Mutational analysis of a minibinder against 4-hydroxybenzoyl-CoA thioesterase

The target is 4-hydroxybenzoyl-CoA thioesterase from Microbacteriaceae.

Target sequence: MSGRSVNETRFSVRFSETDMAGVFHHSNLFTWFEVGRFALIDELTRGGSLLELEGDTLFVPVTKTRVSFLGLGRFGDELRLETFLKPQATTKLVFYYRLTQVRDGSPVAIGLTEHVVLRGNNRFLFRWPESTRHRMDSFFAEHPHAVTDGKEFDARL

Starting binder sequence: MDLDEIEEEIEELLDELEEIESDEDDEEEKMMLDNVLDTLRVLVGKLKAANDEEAREEAREGARDGLAEVKKIKSFTDIKNRVMKLLEEIIQ

Here is the predicted structure of the unmutated complex.
Amino acid sequence: MSGRSVNETRFSVRFSETDMAGVFHHSNLFTWFEVGRFALIDELTRGGSLLELEGDTLFVPVTKTRVSFLGLGRFGDELRLETFLKPQATTKLVFYYRLTQVRDGSPVAIGLTEHVVLRGNNRFLFRWPESTRHRMDSFFAEHPHAVTDGKEFDARL
Amino acid sequence: MDLDEIEEEIEELLDELEEIESDEDDEEEKMMLDNVLDTLRVLVGKLKAANDEEAREEAREGARDGLAEVKKIKSFTDIKNRVMKLLEEIIQ
């Protein structure tokens, strides 16, 4: 049995992600957040795609990002990324992120991304189909630890 | 239409909407207004990048989608009316 939850991703800081002192450049946080976001989406869809609906491709551009930089990471550090979904009544996607050092649990960053949903050739989707909402509700019930109301993050962002 | 002015009004409306407290009865309508405004931000950004007739027709279609949702909203009357006005300007 894995000791990791469905919303956890682990990775090591790569040399290409660091400066001359071996400290990661903060721009890598957005790439790392993206990795966690898509891993969570894969779990939510059980290997399907939230990025495809009834044969149409969905495009989910980022409309808002917030980050608090809490600590450093060096080449070779193993980091633990937790990604959380805040439930929404509409198609808007709101993700929160918590990045920590695996070795001692020390904080590295927390973050937020918000996304709108485009379907096909620039049609906007504001409501999920009932089957998609049911799948999302089932995911929230099965994995309450991957769900947040955002309060523990918002005060620090 | 002046895209910079529309963009400024969208940002003002998003700020105003964020400051208004909601309750269980109107929270979903607040979320919908927020989503429509964020979607309008994306539409305006696309038009600023490429304002040809195809892009404008796509923006009209997107604005019609947003207008259909906003018309269902009964709360937040001032913000709702201003959002509807923006959507109608883009549809023109």
């Amino acid at each position: 049995m894995s000791g990791r939850s469905v919303n956890e991703t682990r990775f090591s800081v790569r040399f290409s992600e660091t400066d001359m002192a071996g400290v990661f450049h903060h721009s890598n946080l957005f790439t790392w957040f993206e990795v966690g976001r898509f891993a969570l989406i894969d779990e939510l869809t059980r290997g399907g795609s939230l990025l495809e609906l009834e044969g149409d491709t969905l495009f989910v551009p980022v409309t808002k990002t917030r980050v608090s930089f809490l600590g450093l990471g060096r080449f070779g550090d193993e980091l633990r990324l937790e990604t959380f979904l805040k439930p929404q009544a509409t198609t808007k996607l709101v993700f929160y992120y918590r990045l920590t050092q695996v070795r001692d649990g020390s904080p590295v960053a927390i973050g937020l991304t918000e996304h709108v949903v485009l379907r096909g050739n620039n049609r906007f989707l504001f409501r999920w189909p009932e089957s998609t909402r049911h799948r999302m509700d089932s995911f929230f019930a099965e994995h309450p630890h991957a769900v947040t109301d955002g309060k523990e993050f918002d005060a620090r962002l | 239409m002046d895209l910079d002015e529309i963009e400024e009004e969208i940002e003002e409306l998003l700020d105003e909407l964020e400051e208004i407290e909601s309750d269980e009865d109107d929270e979903e309508e607040k979320m919908m207004l927020d989503n429509v405004l964020d979607t309008l931000r994306v539409l305006v950004g696309k038009l600023k990048a490429a304002n040809d007739e195809e892009a404008r027709e796509e923006a009209r279609e997107g604005a019609r989608d947003g207008l259909a949702e906003v018309k269902k909203i009964k709360s937040f009357t001032d913000i709702k009316n201003r959002v509807m006005k923006l959507l109608e300007e883009i549809i023109q």

All structures and binding effects here are computed predictions, not measurements.

Judged against the starting design, the initial reference, N35→W/L43→M confers diminished predicted binding. On binder helix 2, N35 hydrogen-bonds to target T90 and T91; tryptophan gives up both bonds and reaches target F124 and L125. M43 keeps the contact with target F124 and adds N122. Nearby binder residues lose packing, suggesting that the indole crowds the interface.

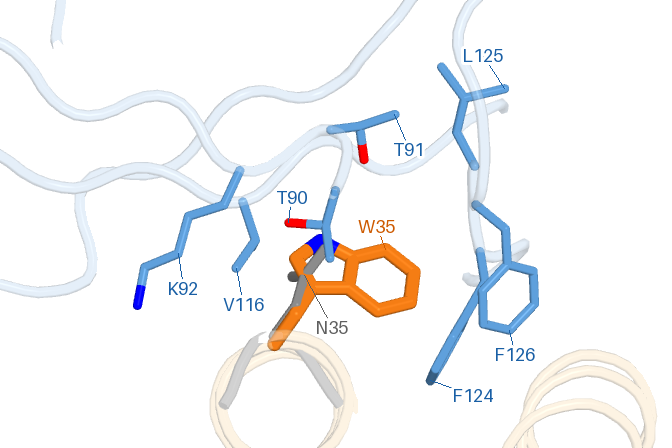
N35→W (old side chain gray, new orange) among target residues (blue) including T90, T91, K92 and F126. Throughout, dashed lines are the polar contacts of just the one model drawn; the discussion ignores those that don't recur across predictions.

R41→H/E69→D is predicted to leave binding about as tight, and the reference stands. On helix 2, H41 drops a hydrogen bond to the target T63 backbone. On helix 3, the shorter D69 keeps the salt bridge to target R127 but no longer packs against it or F126. New contacts from binder L40, V42 and L43 may compensate.

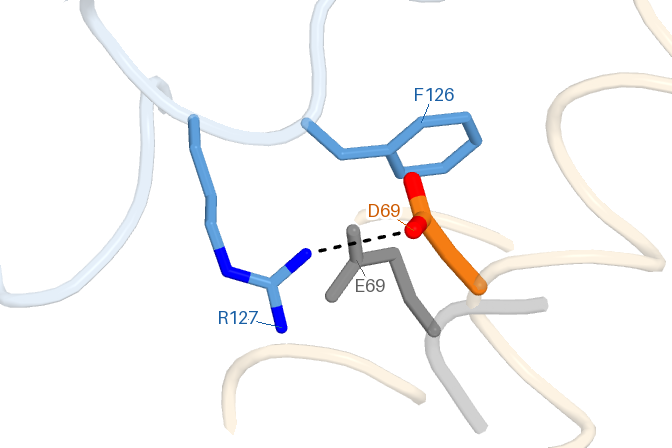
E69→D beside target F126 and R127.

The D2→N/M31→I/K72→L variant shows essentially unchanged predicted binding and is set aside. Binder loop position 2 makes no stable target contact, while position 31 on helix 2 shifts from target Q88 and A89 to T90. L72, on helix 3, removes a positive charge near target R127.

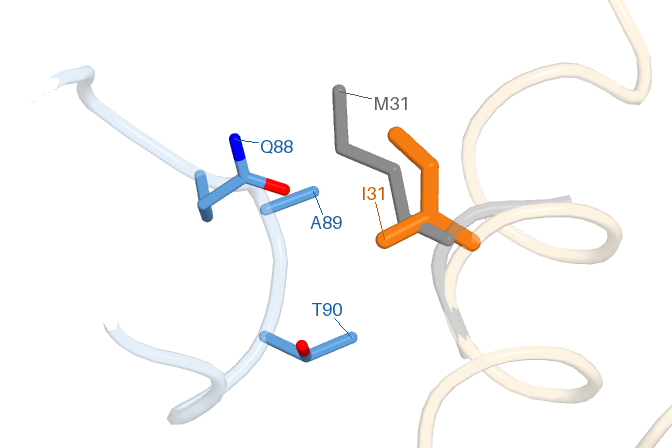
M31→I with target Q88, A89 and T90.

Swapping in N35→F/D65→L is expected to give a weaker binder. F35 reaches target V116 but cannot hydrogen-bond to T90 or T91. On helix 3, L65 rests against target F126, forfeiting aspartate's salt bridge to R123 and its bond to the F124 backbone. Either loss of polar pairing could be responsible.

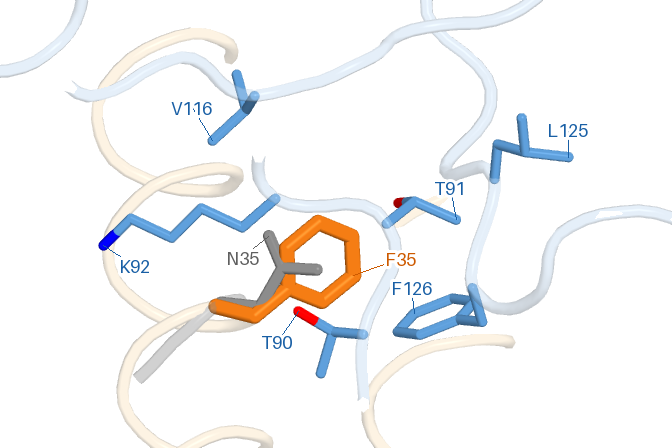
N35→F near target T90, T91, K92, V116 and F126.

The E18→R/M32→I mutations compromise predicted affinity. M32, on helix 2, spans target T90, F126 and R127, whereas the shorter, branched isoleucine reaches only T90. R18, on helix 1, also brings a positive charge near target K92, so repulsion may compound the lost packing.

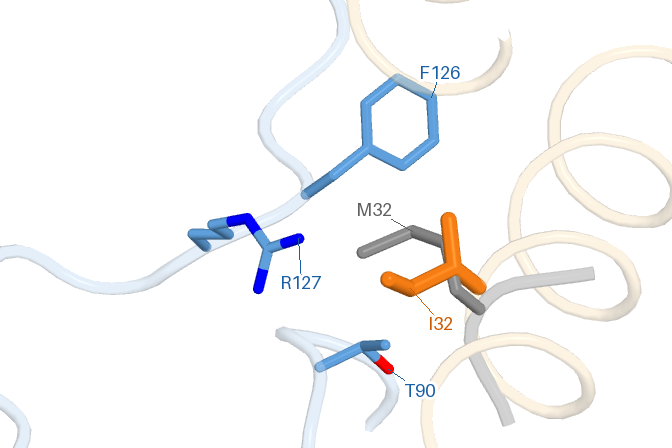
M32→I with target T90, F126 and R127.

Against the reference, E18→L/E28→D confers no clear change in modelled binding and is not adopted. Neither side chain at position 18 engages the target steadily. Position 28, on helix 2, still touches target A89 when shortened, consistent with the neutral result.

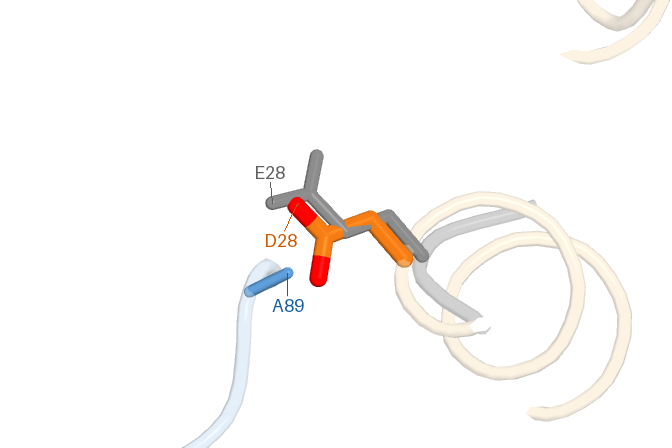
E28→D next to target A89.

D34→Q/D38→M/K46→Y is predicted to loosen binding. Both helix 2 aspartates form salt bridges with target K92, and their neutral replacements abandon it, M38 settling against target T63. Y46 trades a hydrogen bond to target N122 for packing with L118. The lost charge pairing plausibly outweighs any relief of repulsion from target E114.

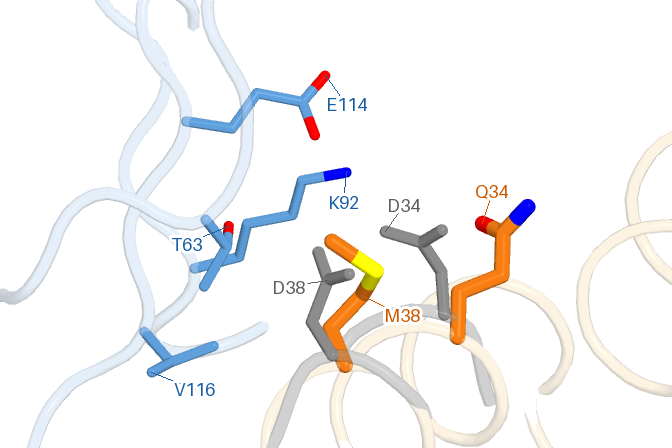
D38→M and D34→Q with target T63, K92, E114 and V116.

The D34→E/L37→A/T39→V variant shows better predicted binding and becomes the reference. On helix 2, valine replaces the T39 hydroxyl with a methyl, keeping contact with target F124 and F126 and adding V116. E34 only grazes target K92, and position 37 has no stable target contact before or after. A better match to the nonpolar patch is a likely explanation, although T39→V is not tested alone.

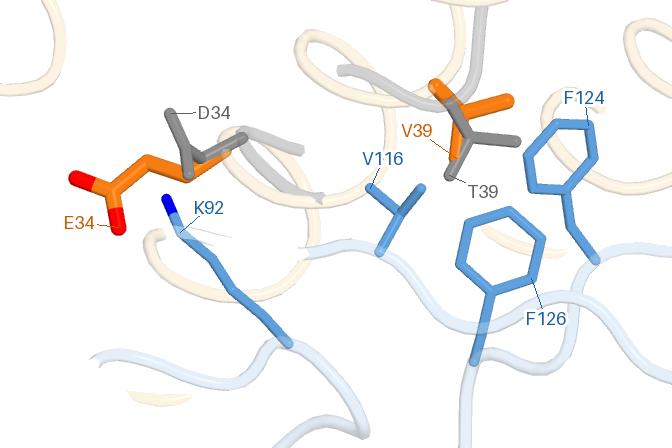
T39→V and D34→E with target K92, V116, F124 and F126.

Introducing D38→T/D65→S is expected to give a far weaker binder. T38 lies against target T63 and V116 instead of pairing with K92, and S65 loses the salt bridge to target R123. Small neutral side chains appear to be poor substitutes opposite these basic residues.

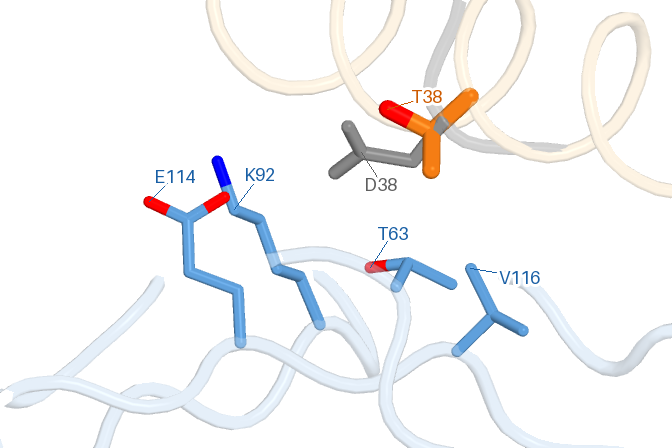
D38→T among target T63, K92, E114 and V116.

The E18→L/D38→M mutations severely compromise computed affinity. L18 loses only a glancing contact with target K64, while M38 exchanges the salt bridge to target K92 for packing with T63. Because E18→L was tolerated in an earlier pair, losing D38 is the likelier cause.

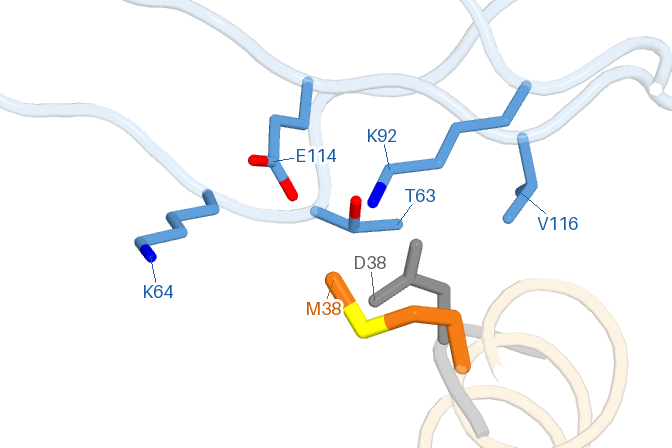
D38→M with target T63, K64, K92, E114 and V116.

Relative to the reference, M32→N/G66→W confers greatly diminished predicted binding. The polar N32 keeps target F126 but releases T90 and R127. On helix 3, W66 places a large ring against target F124 where glycine only skirted F126. Binder N35 also loses packing, suggesting that the helices sit differently on the target.

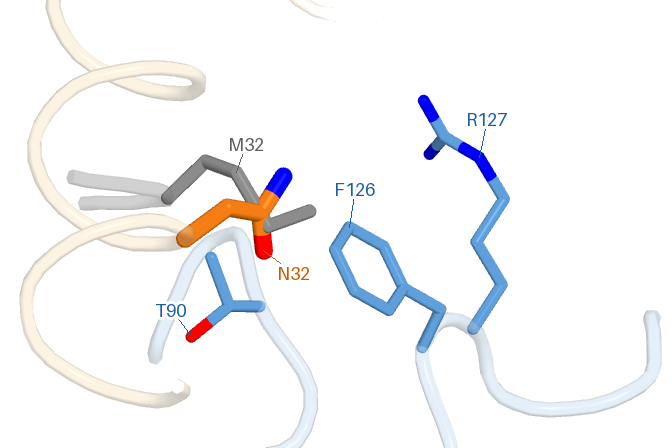
M32→N beside target T90, F126 and R127.

In the models, M32→V/E34→D leaves the binder holding the target less tightly. D34 restores a salt bridge to target K92, but V32 keeps none of methionine's contacts, and binder N35 disengages from target T90. Reach at position 32 seems to matter more than the recovered charge pair.

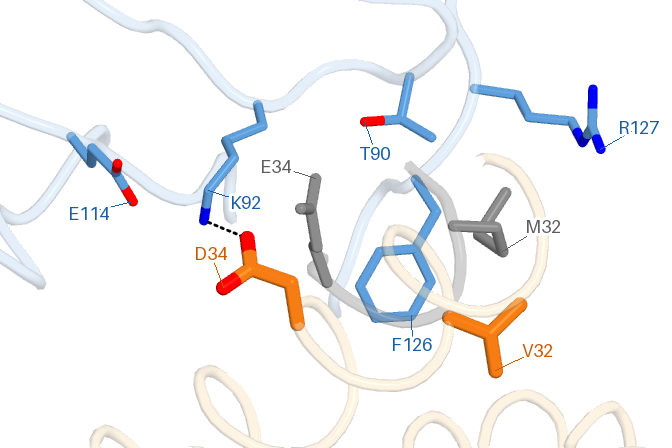
M32→V and E34→D with target T90, K92, E114, F126 and R127.

The M31→I/D65→S variant shows poorer predicted binding. Position 31 again moves from target Q88 and A89 to T90, and S65 gives up the salt bridge to target R123. M31→I appeared earlier in a neutral variant, which points toward the loss of D65.

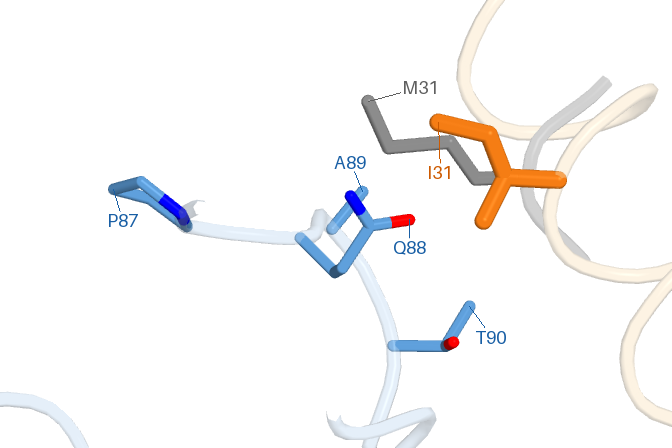
M31→I alongside target P87, Q88, A89 and T90.

Swapping in E5→A/K72→L is expected to give a stronger binder, and both mutations enter the reference. Position 5, on helix 1, has no stable target contact with either side chain. L72 only brushes target R127 but removes the like charge beside it. Reduced repulsion may help, yet K72→L brought no net gain with different partners in the third trial, so the credit is uncertain.

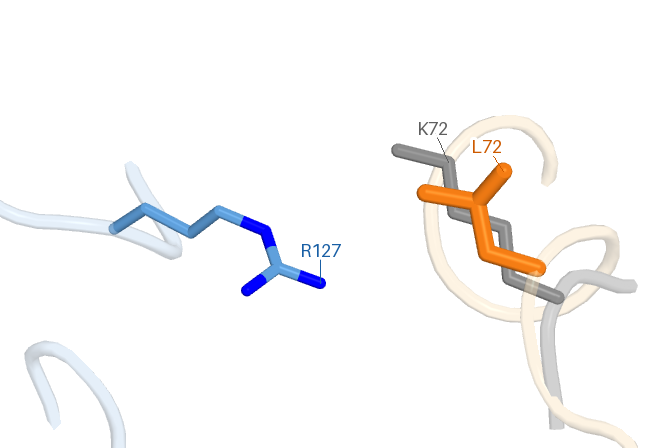
K72→L next to target R127.

The E58→K/E69→D mutations sharply reduce predicted affinity. On helix 3, K58 loses packing with target N122 and puts a positive charge near R123. D69 retains contact with target F126 and the R127 salt bridge, but no longer packs along that arginine, and binder M31 and M32 lose contacts. Since E69→D was tolerated in the second trial, the charge reversal is the stronger suspect.

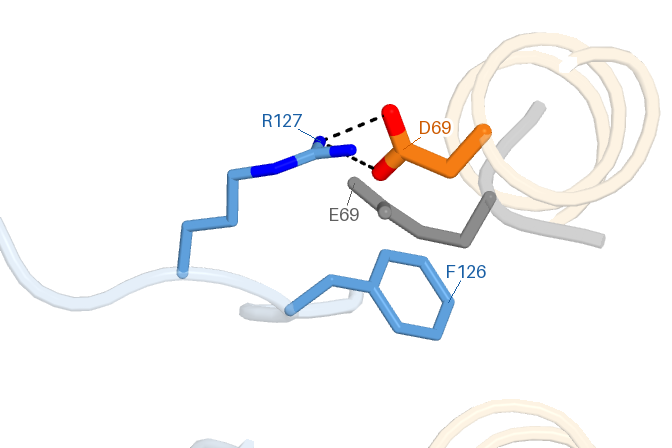
E69→D with target F126 and R127.

Compared with the reference, K46→I/E69→S confers much weaker modelled binding. I46 loses only a marginal contact with target L118. S69 still touches target F126 but loses both packing and charge pairing with R127, probably the costlier change.

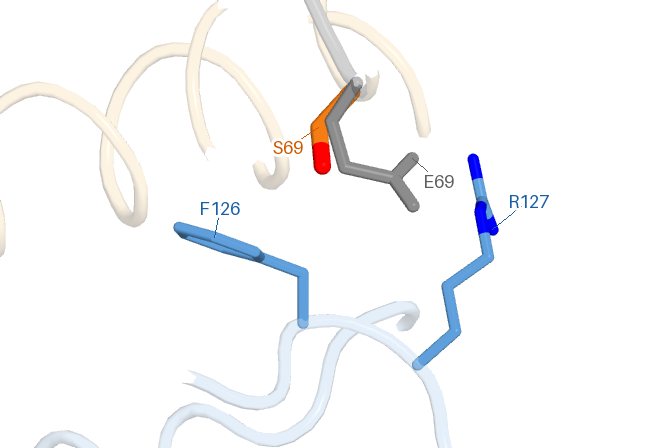
E69→S beside target F126 and R127.

N35→L/E61→F is predicted to tighten binding, and this variant becomes the reference. L35 gives up the hydrogen bond to target T90 while still packing against T90, K92 and F126. Position 61, on helix 3, goes from grazing target R123 to no stable contact. The contacts do not explain the gain, though leucine may be cheaper to bury than an amide of similar size.

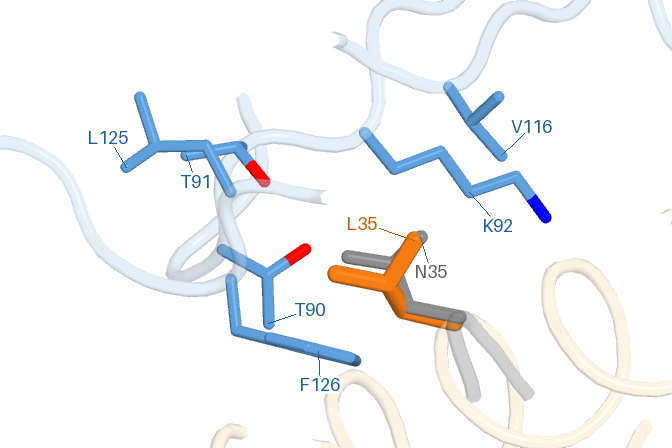
N35→L among target T90, T91, K92, V116 and F126.

The E28→M/L35→F/R41→Y variant shows far poorer predicted binding. M28 keeps the contact with target A89, Y41 loses a faint one with target T63, and F35 adds target V116 to leucine's partners. These changes offer no clear cause, but every variant with an aromatic residue at position 35 fares worse, hinting at a size limit.

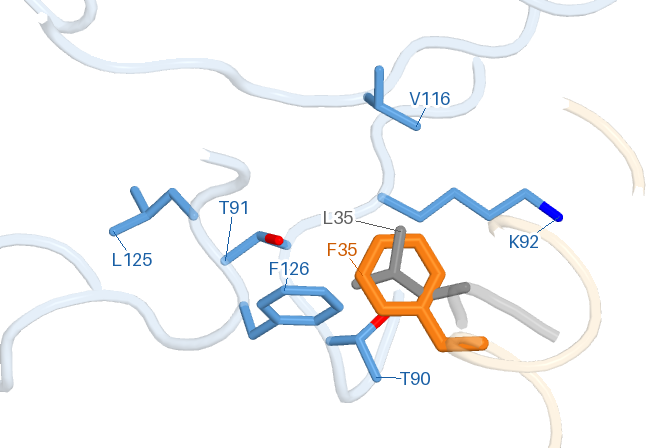
L35→F among target T90, K92, V116 and F126.

The best design carries E5→A/D34→E/N35→L/L37→A/T39→V/E61→F/K72→L. It is predicted to bind far better than the starting design, and its interface is modelled with confidence.

Final binder sequence: MDLDAIEEEIEELLDELEEIESDEDDEEEKMMLELVADVLRVLVGKLKAANDEEAREEARFGARDGLAEVKLIKSFTDIKNRVMKLLEEIIQ

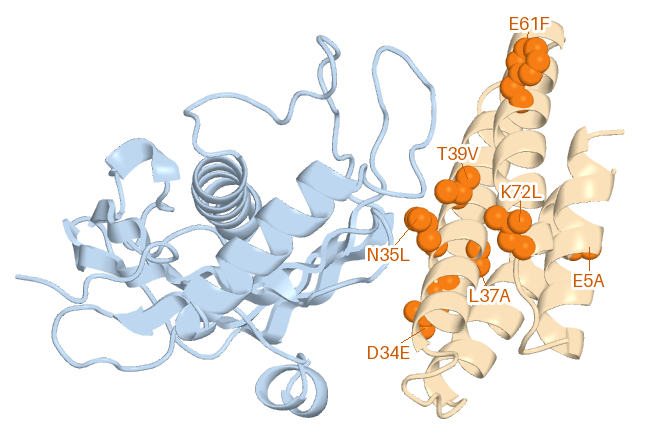
The final complex, with the target pale blue, the binder pale orange and side chains that differ from the start as orange spheres.

The predictions favor a nonpolar face on binder helix 2 laid against the target loops Q88–K92 and N122–R127. Position 32 suits a long, flexible methionine spanning target T90, F126 and R127, position 35 a leucine, and position 39 a valine against target F124 and F126. Binder V36, V42 and L43 also cover this aromatic pair, while binder E28 and M31 meet the target around A89. Acidic residues complete the interface: binder D38, D65 and E69 pair with target K92, R123 and R127, respectively.

The predictions disfavor neutralizing those acids, shortening M32, placing aromatic bulk at binder position 35 or possibly 66, and putting positive charge at binder positions 18, 58 or 72, near the target's basic side chains. Because every trial combines mutations, these preferences are inferences, best supported where they recur, at positions 32, 35, 38 and 65.